Mutational analysis of an antibody Fv modelled against an Arm DNA-binding domain-containing protein

An arginine on one strand of the target stood out in the starting model, where loops from both antibody chains converged on it with acidic, polar and aliphatic side chains. The target was an Arm DNA-binding domain-containing protein from Pseudomonadota, and the binder was an antibody Fv. All structures were computed, and every effect on binding was judged from a prediction of the interface, not measured.

Target sequence: MAVLTDTKARHIKPDDKPLPHGGITGLTLHPSSVKGRGKWVFRYVSPVTQKRRNAGLGTYPEVSIAEAARTARIMCKMASESIAVWHSNRS

Starting Fv: VH: EVQLVQSGAEVKKPGSSVKVSCKASGYISRMYTIHWVRQAPGQGLEWIGYIAPYNGDTKYAQKFQGRVTLTSDKSTSTAYMELSSLRSEDTAVYYCARGDLFDPILDVWGQGTTVTVSS VL: DIQMTQSPSSLSASVGDRVTITCRASEHIYEDLSWYQQKPGKVPKLLIYNADDLEEGVPSRFSGSGSGTDFTLTISSLQPEDVATYYCQHDDLENPTFGQGTRLEIK

Predicted complex (target, then binder):
Amino acid sequence: MAVLTDTKARHIKPDDKPLPHGGITGLTLHPSSVKGRGKWVFRYVSPVTQKRRNAGLGTYPEVSIAEAARTARIMCKMASESIAVWHSNRS
Amino acid sequence: EVQLVQSGAEVKKPGSSVKVSCKASGYISRMYTIHWVRQAPGQGLEWIGYIAPYNGDTKYAQKFQGRVTLTSDKSTSTAYMELSSLRSEDTAVYYCARGDLFDPILDVWGQGTTVTVSS
Amino acid sequence: DIQMTQSPSSLSASVGDRVTITCRASEHIYEDLSWYQQKPGKVPKLLIYNADDLEEGVPSRFSGSGSGTDFTLTISSLQPEDVATYYCQHDDLENPTFGQGTRLEIK
């Protein structure tokens, strides 16, 4: 799947389907009521609660495609490290 | 079983400070957040702020900015809320609640701590 | 800040009735909404998250729906133990605000 481009992102319209990032599973750009703007949403399974969650990462274009991707990668790493640290620290 | 156990009721004079503790126990990921919510007598729920013990990050509701301080002690799994410059309208039950990793989904609640501010 | 407005402020219904409580957000909040139940003298309890996901252990007569600005909590067949105040909450860390609450009583 091709990674989302600024050309495609800035033409998002209120009635469009959410646009997947394409490079990060669970990261999508959700349209807002305003053309060319959207909300970054990262879907994950919480290691704290074991619930499927949607985390908001800010608004496009104020949060760029690259910034959203960076944040989502950090969140993925934190979730993985939380599970690993929790498991390894138990006696 | 995950539990949050709070410190006991407090009676305070106007202008003083109160510090409420919230001890987490059970099988808890290190990546949880602790949120503080209060409820004045006969009133609704009011969000105060959160702390993430794993990195110390905090966020406060604007109404409480400058008067509230949230801290934690990872070695005892205890979070603390300190509220200063108390007024009679701060009389409420103060709850701690466990939040999800990145969201304020509050799935475990402490028993509440009654703080009464009177002269 | 995003305001959460619940309707009605209070209601009375009979056992077995279908009960609907609404929550309106002042801005588009996608599906970032949770519902809580607080029985008299008890601490709040999570019922629903992500607008329509039922928390483990919550009876199936409870359901949530909605997206954007308009959200609904439904009790399909009211039971006596459902007497409580119900709160919606915008469950995003940017401004996690509660609605003012809806008090539900039995006729």
């Amino acid at each position: 799947m091709a990674v989302l481009t600024d050309t495609k992102a800035r033409h998002i319209k209120p009635d469009d389907k959410p646009l997947p990032h394409g490079g990060i599973t669970g990261l999508t750009l959700h349209p807002s009521s305003v053309k060319g703007r959207g909300k970054w949403v990262f879907r994950y399974v919480s290691p704290v609660t074991q619930k499927r969650r949607n985390a908001g990462l800010g608004t496009y274009p104020e949060v760029s495609i690259a910034e959203a991707a960076r944040t989502a990668r950090i969140m993925c790493k934190m979730a993985s490290e939380s599970i690993a640290v929790w498991h390894s620290n138990r006696s | 079983e995950v539990q949050l156990v709070q410190s006991g009721a407090e009676v305070k004079k106007p202008g003083s400070s109160v510090k409420v503790s919230c001890k987490a126990s059970g099988y808890i990921s290190r990546m949880y957040t602790i949120h503080w919510v209060r409820q004045a007598p006969g009133q609704g729920l009011e969000w105060i702020g959160y702390i993430a013990p794993y990195n110390g990050d905090t966020k406060y509701a604007q109404k409480f900015q400058g008067r509230v301080t949230l801290t934690s002690d990872k070695s005892t799994s205890t979070a603390y809320m300190e509220l200063s410059s108390l007024r009679s309208e701060d009389t409420a039950v103060y709850y701690c609640a466990r939040g999800d990793l990145f969201d304020p989904i509050l799935d475990v609640w402490g028993q509440g701590t009654t703080v009464t501010v009177s002269s | 800040d995003i305001q959460m407005t619940q309707s009605p402020s209070s209601l009375s219904a009979s056992v077995g009735d279908r009960v609907t409580i609404t929550c309106r957000a002042s801005e588009h909040i996608y599906e970032d909404l949770s519902w809580y139940q607080q029985k008299p003298g008890k601490v709040p309890k999570l019922l629903i998250y992500n607008a329509d996901d039922l928390e483990e252990g919550v009876p199936s007569r409870f359901s949530g729906s909605g997206s954007g600005t308009d959200f609904t909590l439904t009790i399909s067949s009211l039971q006596p133990e459902d007497v409580a105040t119900y709160y919606c909450q915008h469950d995003d860390l940017e401004n996690p605000t509660f609605g003012q609450g809806t008090r539900l009583e039995i006729k």

Binder residues are marked heavy or light and numbered sequentially along each chain, not by an antibody scheme; all other residues belong to the target. The arginine, Arg53, formed salt bridges with heavy Asp100 and Asp103 of CDR-H3. The starting Fv served as the first reference, and each variant was built on, and compared with, the best design up to that point.

The first variant combined heavy phenylalanine 102 to leucine with light tyrosine 30 to asparagine, light aspartate 32 to histidine and light glutamate 55 to asparagine. The phenylalanine had lain against target Tyr44, Met75 and Met78, and the tyrosine against His30 and Lys39, while the two acids had paired with Lys39 and Lys51, respectively. Predicted binding was far weaker, and the Fv could not be placed reliably. The loss of aromatic surface, of complementary charge or of both may have been responsible.

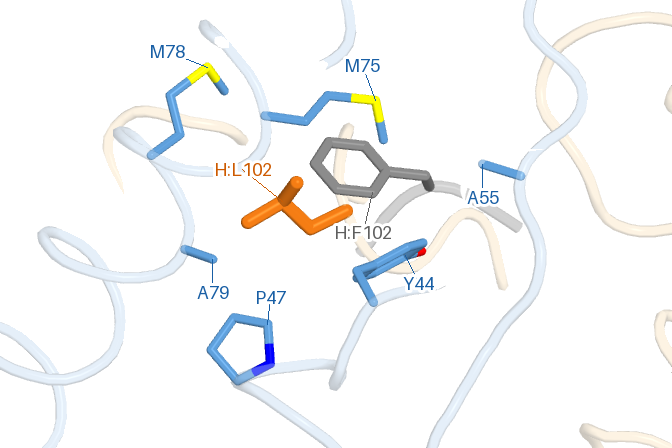
Heavy phenylalanine 102 to leucine near target Tyr44, Met75 and Met78, with the old side chain gray, the new one orange and the target residues blue. These views use one predicted model apiece and draw its polar contacts as dashes; a bond that most other predictions lack is treated as absent in the text.

The second variant carried heavy phenylalanine 102 to glutamine and light tyrosine 30 to leucine, replacing the rings beside target Tyr44 and Lys39. The calculation strongly disfavored it and gave no dependable complex. Since the light chain acids were intact, removing the two rings appeared sufficient to disrupt the model.

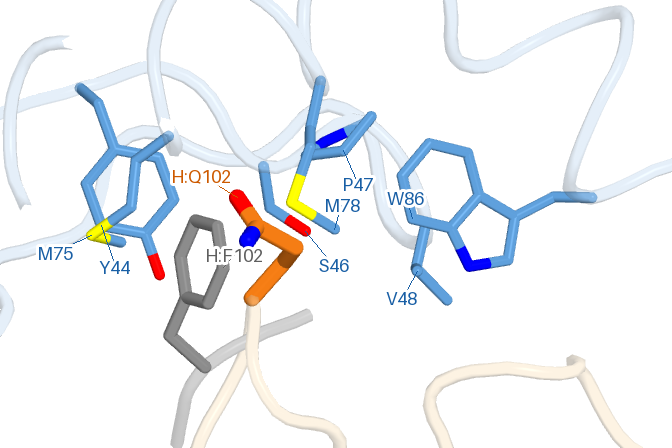
Heavy phenylalanine 102 to glutamine, with target Tyr44, Pro47, Met75 and Met78.

Heavy methionine 31 to threonine was next paired with light aspartate 32 to tyrosine. The methionine, in CDR-H1, had touched target Met78 and Ser82, and the aspartate, in CDR-L1, had bridged to Lys39. Predicted affinity decreased sharply, leaving no trustworthy arrangement to inspect. A short threonine might not reach Met78, and tyrosine cannot replace a negative charge, but these effects were not separated.

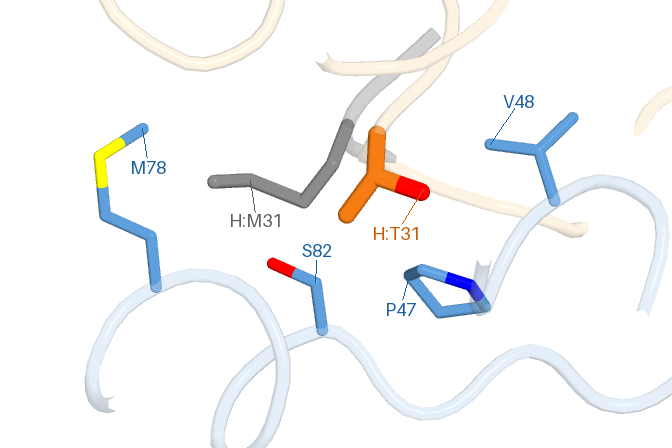
Heavy methionine 31 to threonine beside target Pro47, Val48, Met78 and Ser82.

The fourth variant introduced heavy isoleucine 28 to threonine in CDR-H1 and heavy alanine 52 to arginine in CDR-H2. The isoleucine had only grazed target Trp86, and the alanine had made no persistent contact. The modelled interface improved, and this variant became the reference. Heavy Thr28 had no stable partner, and heavy Arg52 merely brushed Met78. Elsewhere, heavy Met31 reached Pro47 and heavy Phe102 gained a backbone hydrogen bond to Tyr44 and contact with Ala55, while light Tyr49 lost its packing against Lys51. The mutated residues' own contacts did not explain the gain, which may have been indirect.

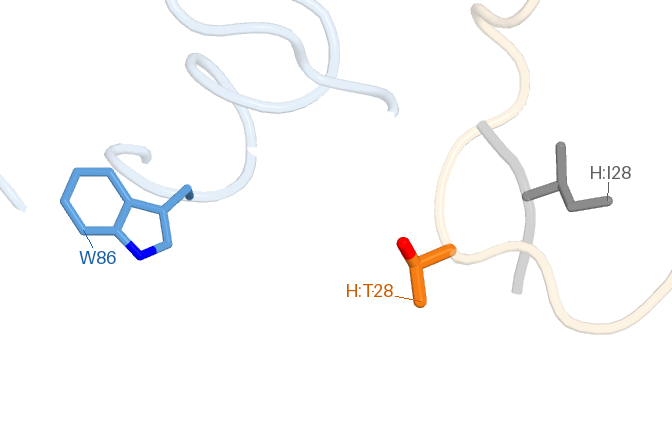
Heavy isoleucine 28 to threonine, shown with target Trp86.

The fifth variant changed the heavy chain by serine 29 to valine, tyrosine 32 to phenylalanine, arginine 52 to glutamate and leucine 101 to isoleucine. In the reference, the serine hydrogen bonded to target Ser82, the tyrosine met Val48, the arginine skimmed Met78, and the leucine sat among Tyr44, Pro47, Met78 and Ala79. The modelled interface deteriorated severely and its geometry became uncertain. Plausible causes included the lost serine hydroxyl and a poor fit of β-branched isoleucine in the leucine's site.

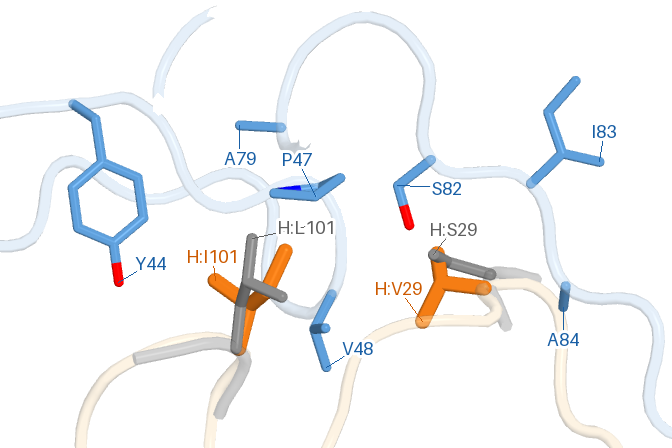
Heavy leucine 101 to isoleucine and heavy serine 29 to valine, with target Tyr44, Pro47, Ala79 and Ser82.

Heavy tyrosine 32 to methionine and heavy aspartate 103 to asparagine followed. The tyrosine had rested on target Val48, and the aspartate, in this reference, hydrogen bonded to Tyr44. Predicted affinity increased, and both mutations were carried forward. Heavy Met32 kept Val48 and added Trp86, which also met heavy Ala24, Ile34 and Pro53. Heavy Asn103 retained the bond to Tyr44 and formed another to the backbone of Asn54. An amide can donate a hydrogen bond where a carboxylate cannot, and flexible methionine may have made room for the tryptophan, so either mutation could have contributed.

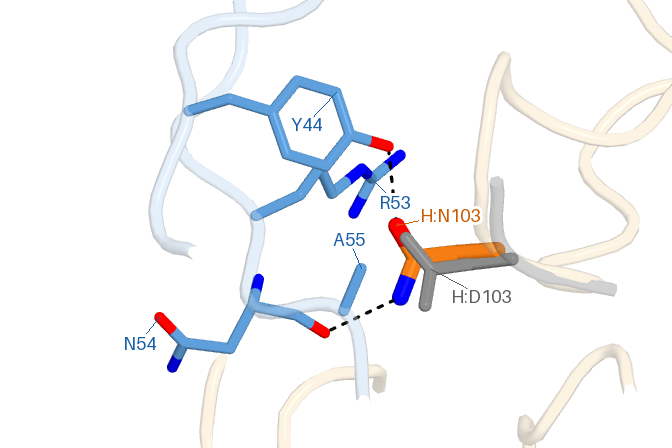
Heavy aspartate 103 to asparagine among target Tyr44, Arg53, Asn54 and Ala55.

The seventh variant comprised heavy threonine 28 to valine and heavy serine 29 to glycine. The threonine by then shared a main-chain hydrogen bond with target Trp86, and the serine lay against Val48. Predicted binding was much weaker. Heavy Val28 touched Trp86 without that bond, and heavy Gly29 had no lasting contact. Although heavy Arg30 gained Val85, packing was lost between heavy Ile34 and Trp86, heavy Asp100 and Thr49, and heavy Leu101 and Met78. A change in CDR-H1 conformation may therefore have spread to CDR-H3.

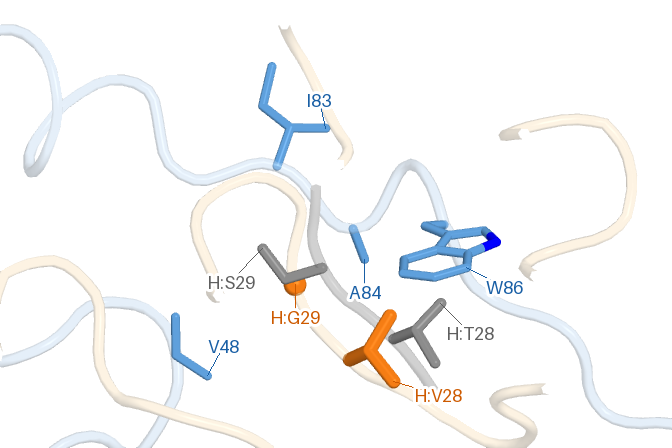
Heavy threonine 28 to valine and heavy serine 29 to glycine near target Val48, Ile83, Ala84 and Trp86.

The eighth variant joined heavy threonine 28 to isoleucine with light tyrosine 30 to phenylalanine. The threonine had held the backbone of target Trp86, while the tyrosine had contacted His30 and Lys39 and hydrogen bonded to the lysine's backbone. Predicted affinity was essentially unchanged, and the reference was retained. Heavy Ile28 preserved the main-chain bond and leaned on Trp86, as heavy Tyr27 reached Val85 and heavy Lys74 reached Trp86. Light Phe30 lay against target Ser32 and Lys39. Either the hydroxyl mattered little or the added packing offset its loss.

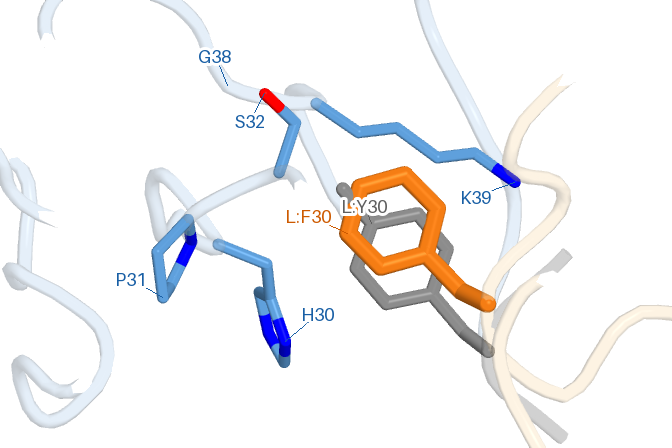
Light tyrosine 30 to phenylalanine, with target His30, Ser32 and Lys39.

In the ninth variant, the heavy chain mutations were arginine 30 to methionine, arginine 52 to methionine, phenylalanine 102 to methionine and isoleucine 105 to tyrosine. The arginines had touched target Trp86 and, faintly, Met78; the phenylalanine had occupied the patch around Tyr44; and the isoleucine had flanked Arg53. This combination was heavily disfavored by the calculation, and no credible binding mode emerged. Hydrophobicity alone may not have sufficed at heavy position 102, although the other mutations clouded that reading.

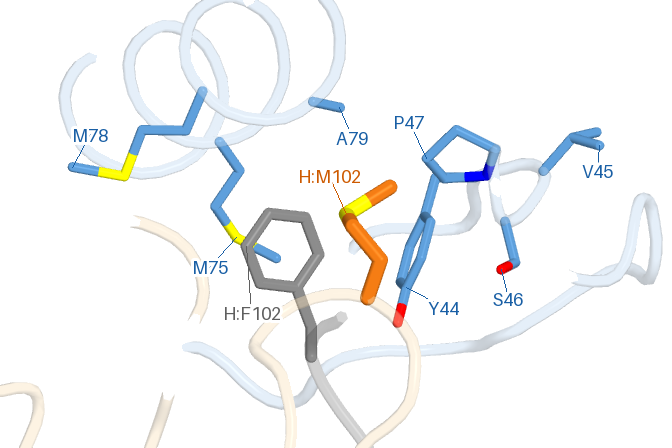
Heavy phenylalanine 102 to methionine beside target Tyr44, Met75, Met78 and Ala79.

The tenth variant carried heavy threonine 28 to alanine, arginine 30 to lysine, phenylalanine 102 to tyrosine and isoleucine 105 to alanine. The first two residues had engaged target Trp86, and the others the Tyr44 patch and Arg53. A large decrease in predicted affinity resulted, with no settled orientation for the Fv. Burying a hydroxyl near the target methionines could have been costly, as could trimming the side chain beside Arg53.

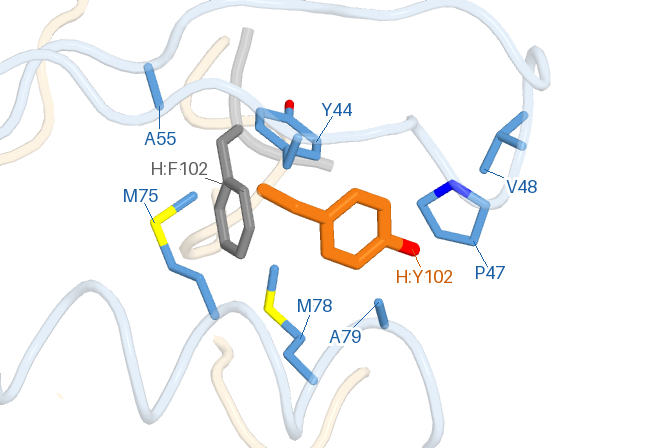
Heavy phenylalanine 102 to tyrosine among target Tyr44, Ala55, Met75 and Met78.

Heavy methionine 31 to phenylalanine was then tested with light tyrosine 30 to aspartate. The methionine had contacted target Pro47 and Met78, and the tyrosine His30 and Lys39. The modelled interface deteriorated markedly. Heavy Phe31 kept Met78 but exchanged Pro47 for Glu81, which also formed a salt bridge with heavy Arg30, while heavy Asp100 lost its packing against Thr49. Light Asp30 scarcely reached Lys39. An opposite charge was apparently a poor substitute for a ring alongside that lysine, and the bulkier heavy residue may also have displaced its loop.

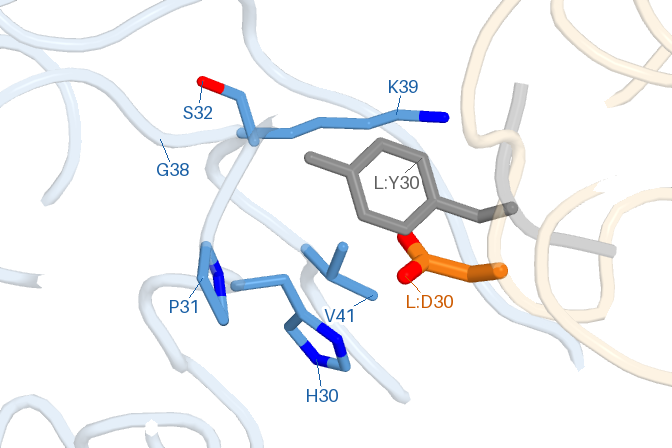
Light tyrosine 30 to aspartate near target His30, Pro31 and Lys39.

The twelfth variant combined heavy threonine 28 to alanine, arginine 30 to glutamine, methionine 31 to phenylalanine and aspartate 100 to tyrosine. The CDR-H1 residues had contacted target Trp86, Pro47 and Met78, while the aspartate had hydrogen bonded to Ser46 and Thr49 and paired with Arg53. Predicted binding became far weaker, and contacts could not be assigned. Tyrosine was unlikely to reproduce the polar network of a compact carboxylate, though its effect was not isolated.

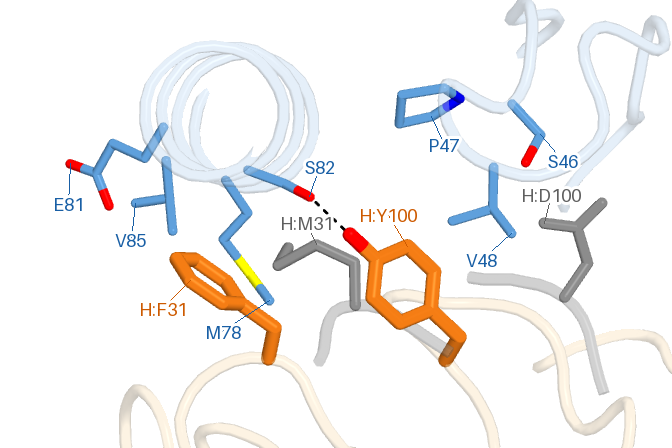
Heavy methionine 31 to phenylalanine and heavy aspartate 100 to tyrosine, with target Ser46, Pro47, Met78 and Glu81.

Next came heavy arginine 30 to tyrosine, heavy leucine 101 to phenylalanine, light tyrosine 30 to arginine and light tyrosine 49 to leucine. The heavy residues had met target Trp86 and the surface around Pro47, respectively. Light Tyr30 had adjoined His30 and Lys39, and light Tyr49, in the framework, had brushed Lys51 and Arg53. The calculation disfavored the variant by a wide margin and left its docking unresolved. Crowding at heavy position 101 and repulsion between the new arginine and Lys39 were both possible.

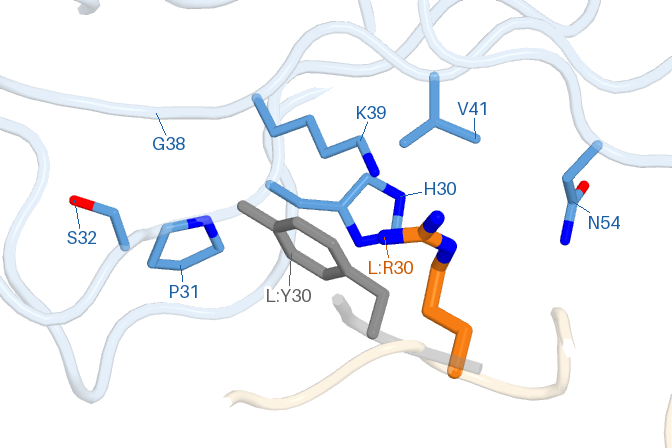
Light tyrosine 30 to arginine, shown with target His30, Lys39 and Val41.

The fourteenth variant brought together heavy threonine 28 to isoleucine, heavy arginine 30 to leucine, heavy proline 53 to valine and light tyrosine 30 to phenylalanine. These heavy residues had all contacted target Trp86, and the tyrosine His30 and Lys39. Predicted binding was stronger, making this the new reference. Heavy Gly26, Ile28 and Leu30 formed main-chain hydrogen bonds with His87, Val85 and Ile83, respectively, in the manner of paired β-strands. Heavy Ile28 also covered Val85 and His87, heavy Leu30 covered Ile83 and Val85, and heavy Ser25 and Tyr27 reached Asn89 and Ala84. Trp86 left heavy Ala24, Met32 and Ile34, heavy Val53 had no consistent partner, and light Phe30 kept only Lys39. The strand-like pairing probably explained the gain. Because heavy Ile28 and light Phe30 together had been neutral, it seemed to require heavy Leu30, heavy Val53 or both.

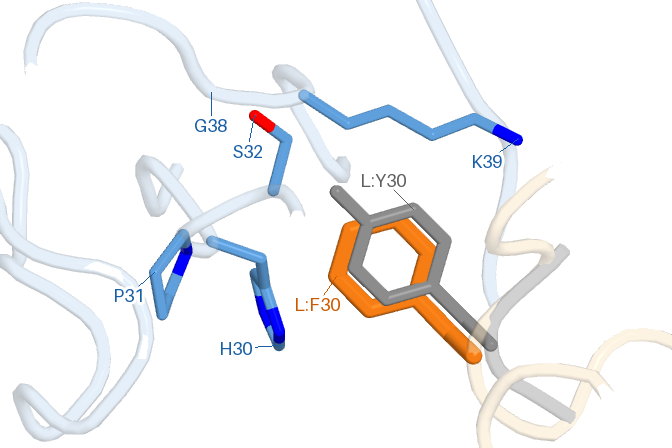
Light tyrosine 30 to phenylalanine beside target His30, Gly38 and Lys39.

Heavy leucine 101 to glycine was then combined with heavy asparagine 103 to arginine. The leucine had nestled among target Tyr44, Pro47, Met78 and Ala79, and the asparagine had bonded to Tyr44 and the Asn54 backbone. Predicted affinity decreased steeply, and no well-defined complex remained. Glycine presumably vacated the hydrophobic site, while arginine may have brought positive charge too close to Arg53.

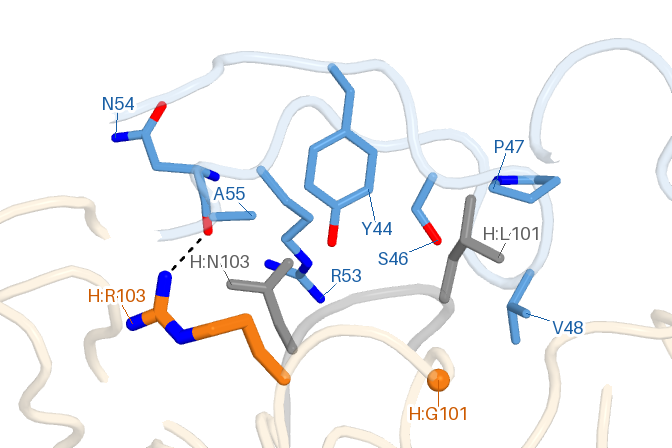
Heavy asparagine 103 to arginine and heavy leucine 101 to glycine, with target Tyr44, Pro47, Arg53 and Asn54.

The fourteenth variant was therefore the best overall, with a confidently modelled interface and far stronger predicted binding than the starting Fv. It differed from the start by heavy Leu30, Met32, Arg52, Val53 and Asn103 and light Phe30, heavy position 28 having returned to isoleucine.

Final Fv: VH: EVQLVQSGAEVKKPGSSVKVSCKASGYISLMMTIHWVRQAPGQGLEWIGYIRVYNGDTKYAQKFQGRVTLTSDKSTSTAYMELSSLRSEDTAVYYCARGDLFNPILDVWGQGTTVTVSS VL: DIQMTQSPSSLSASVGDRVTITCRASEHIFEDLSWYQQKPGKVPKLLIYNADDLEEGVPSRFSGSGSGTDFTLTISSLQPEDVATYYCQHDDLENPTFGQGTRLEIK

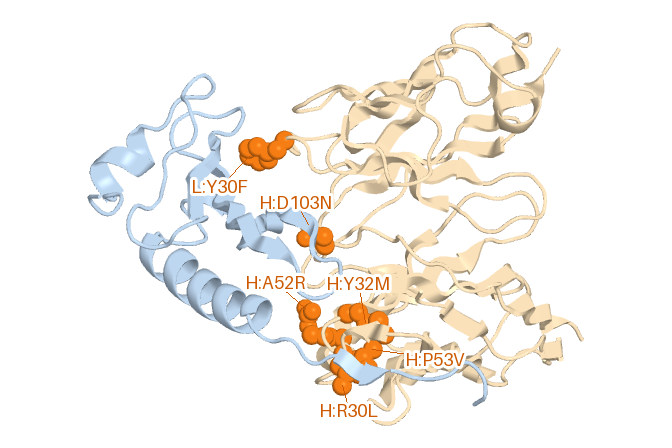
The whole final complex, with the target pale blue, the binder pale orange and the side chains that differ from the start as orange spheres.

Taken together, the predictions favored a CDR-H3 with leucine at heavy 101 and phenylalanine at heavy 102 against the hydrophobic surface around target Tyr44 and Met78. Around this core, they favored aspartate at heavy 100 for Ser46, Thr49 and Arg53, a neutral amide at heavy 103 for Tyr44 and Asn54, and isoleucine at heavy 105 beside Arg53. In CDR-H1, the preferred design paired its backbone with the target from Ile83 to His87, with aliphatic side chains at heavy 28 and 30 and methionines at heavy 31 and 32 against Met78 and Val48. It offered Lys39 an aromatic ring at light 30 and an acid at light 32, and Lys51 an acid at light 55. The calculations disfavored variants that replaced heavy residues 100 to 102 or heavy Met31, put glycine into the contacting heavy loops, or removed the light chain's ring or acids from the lysines. Since every variant carried several mutations, these preferences applied more securely to combinations than to any single substitution.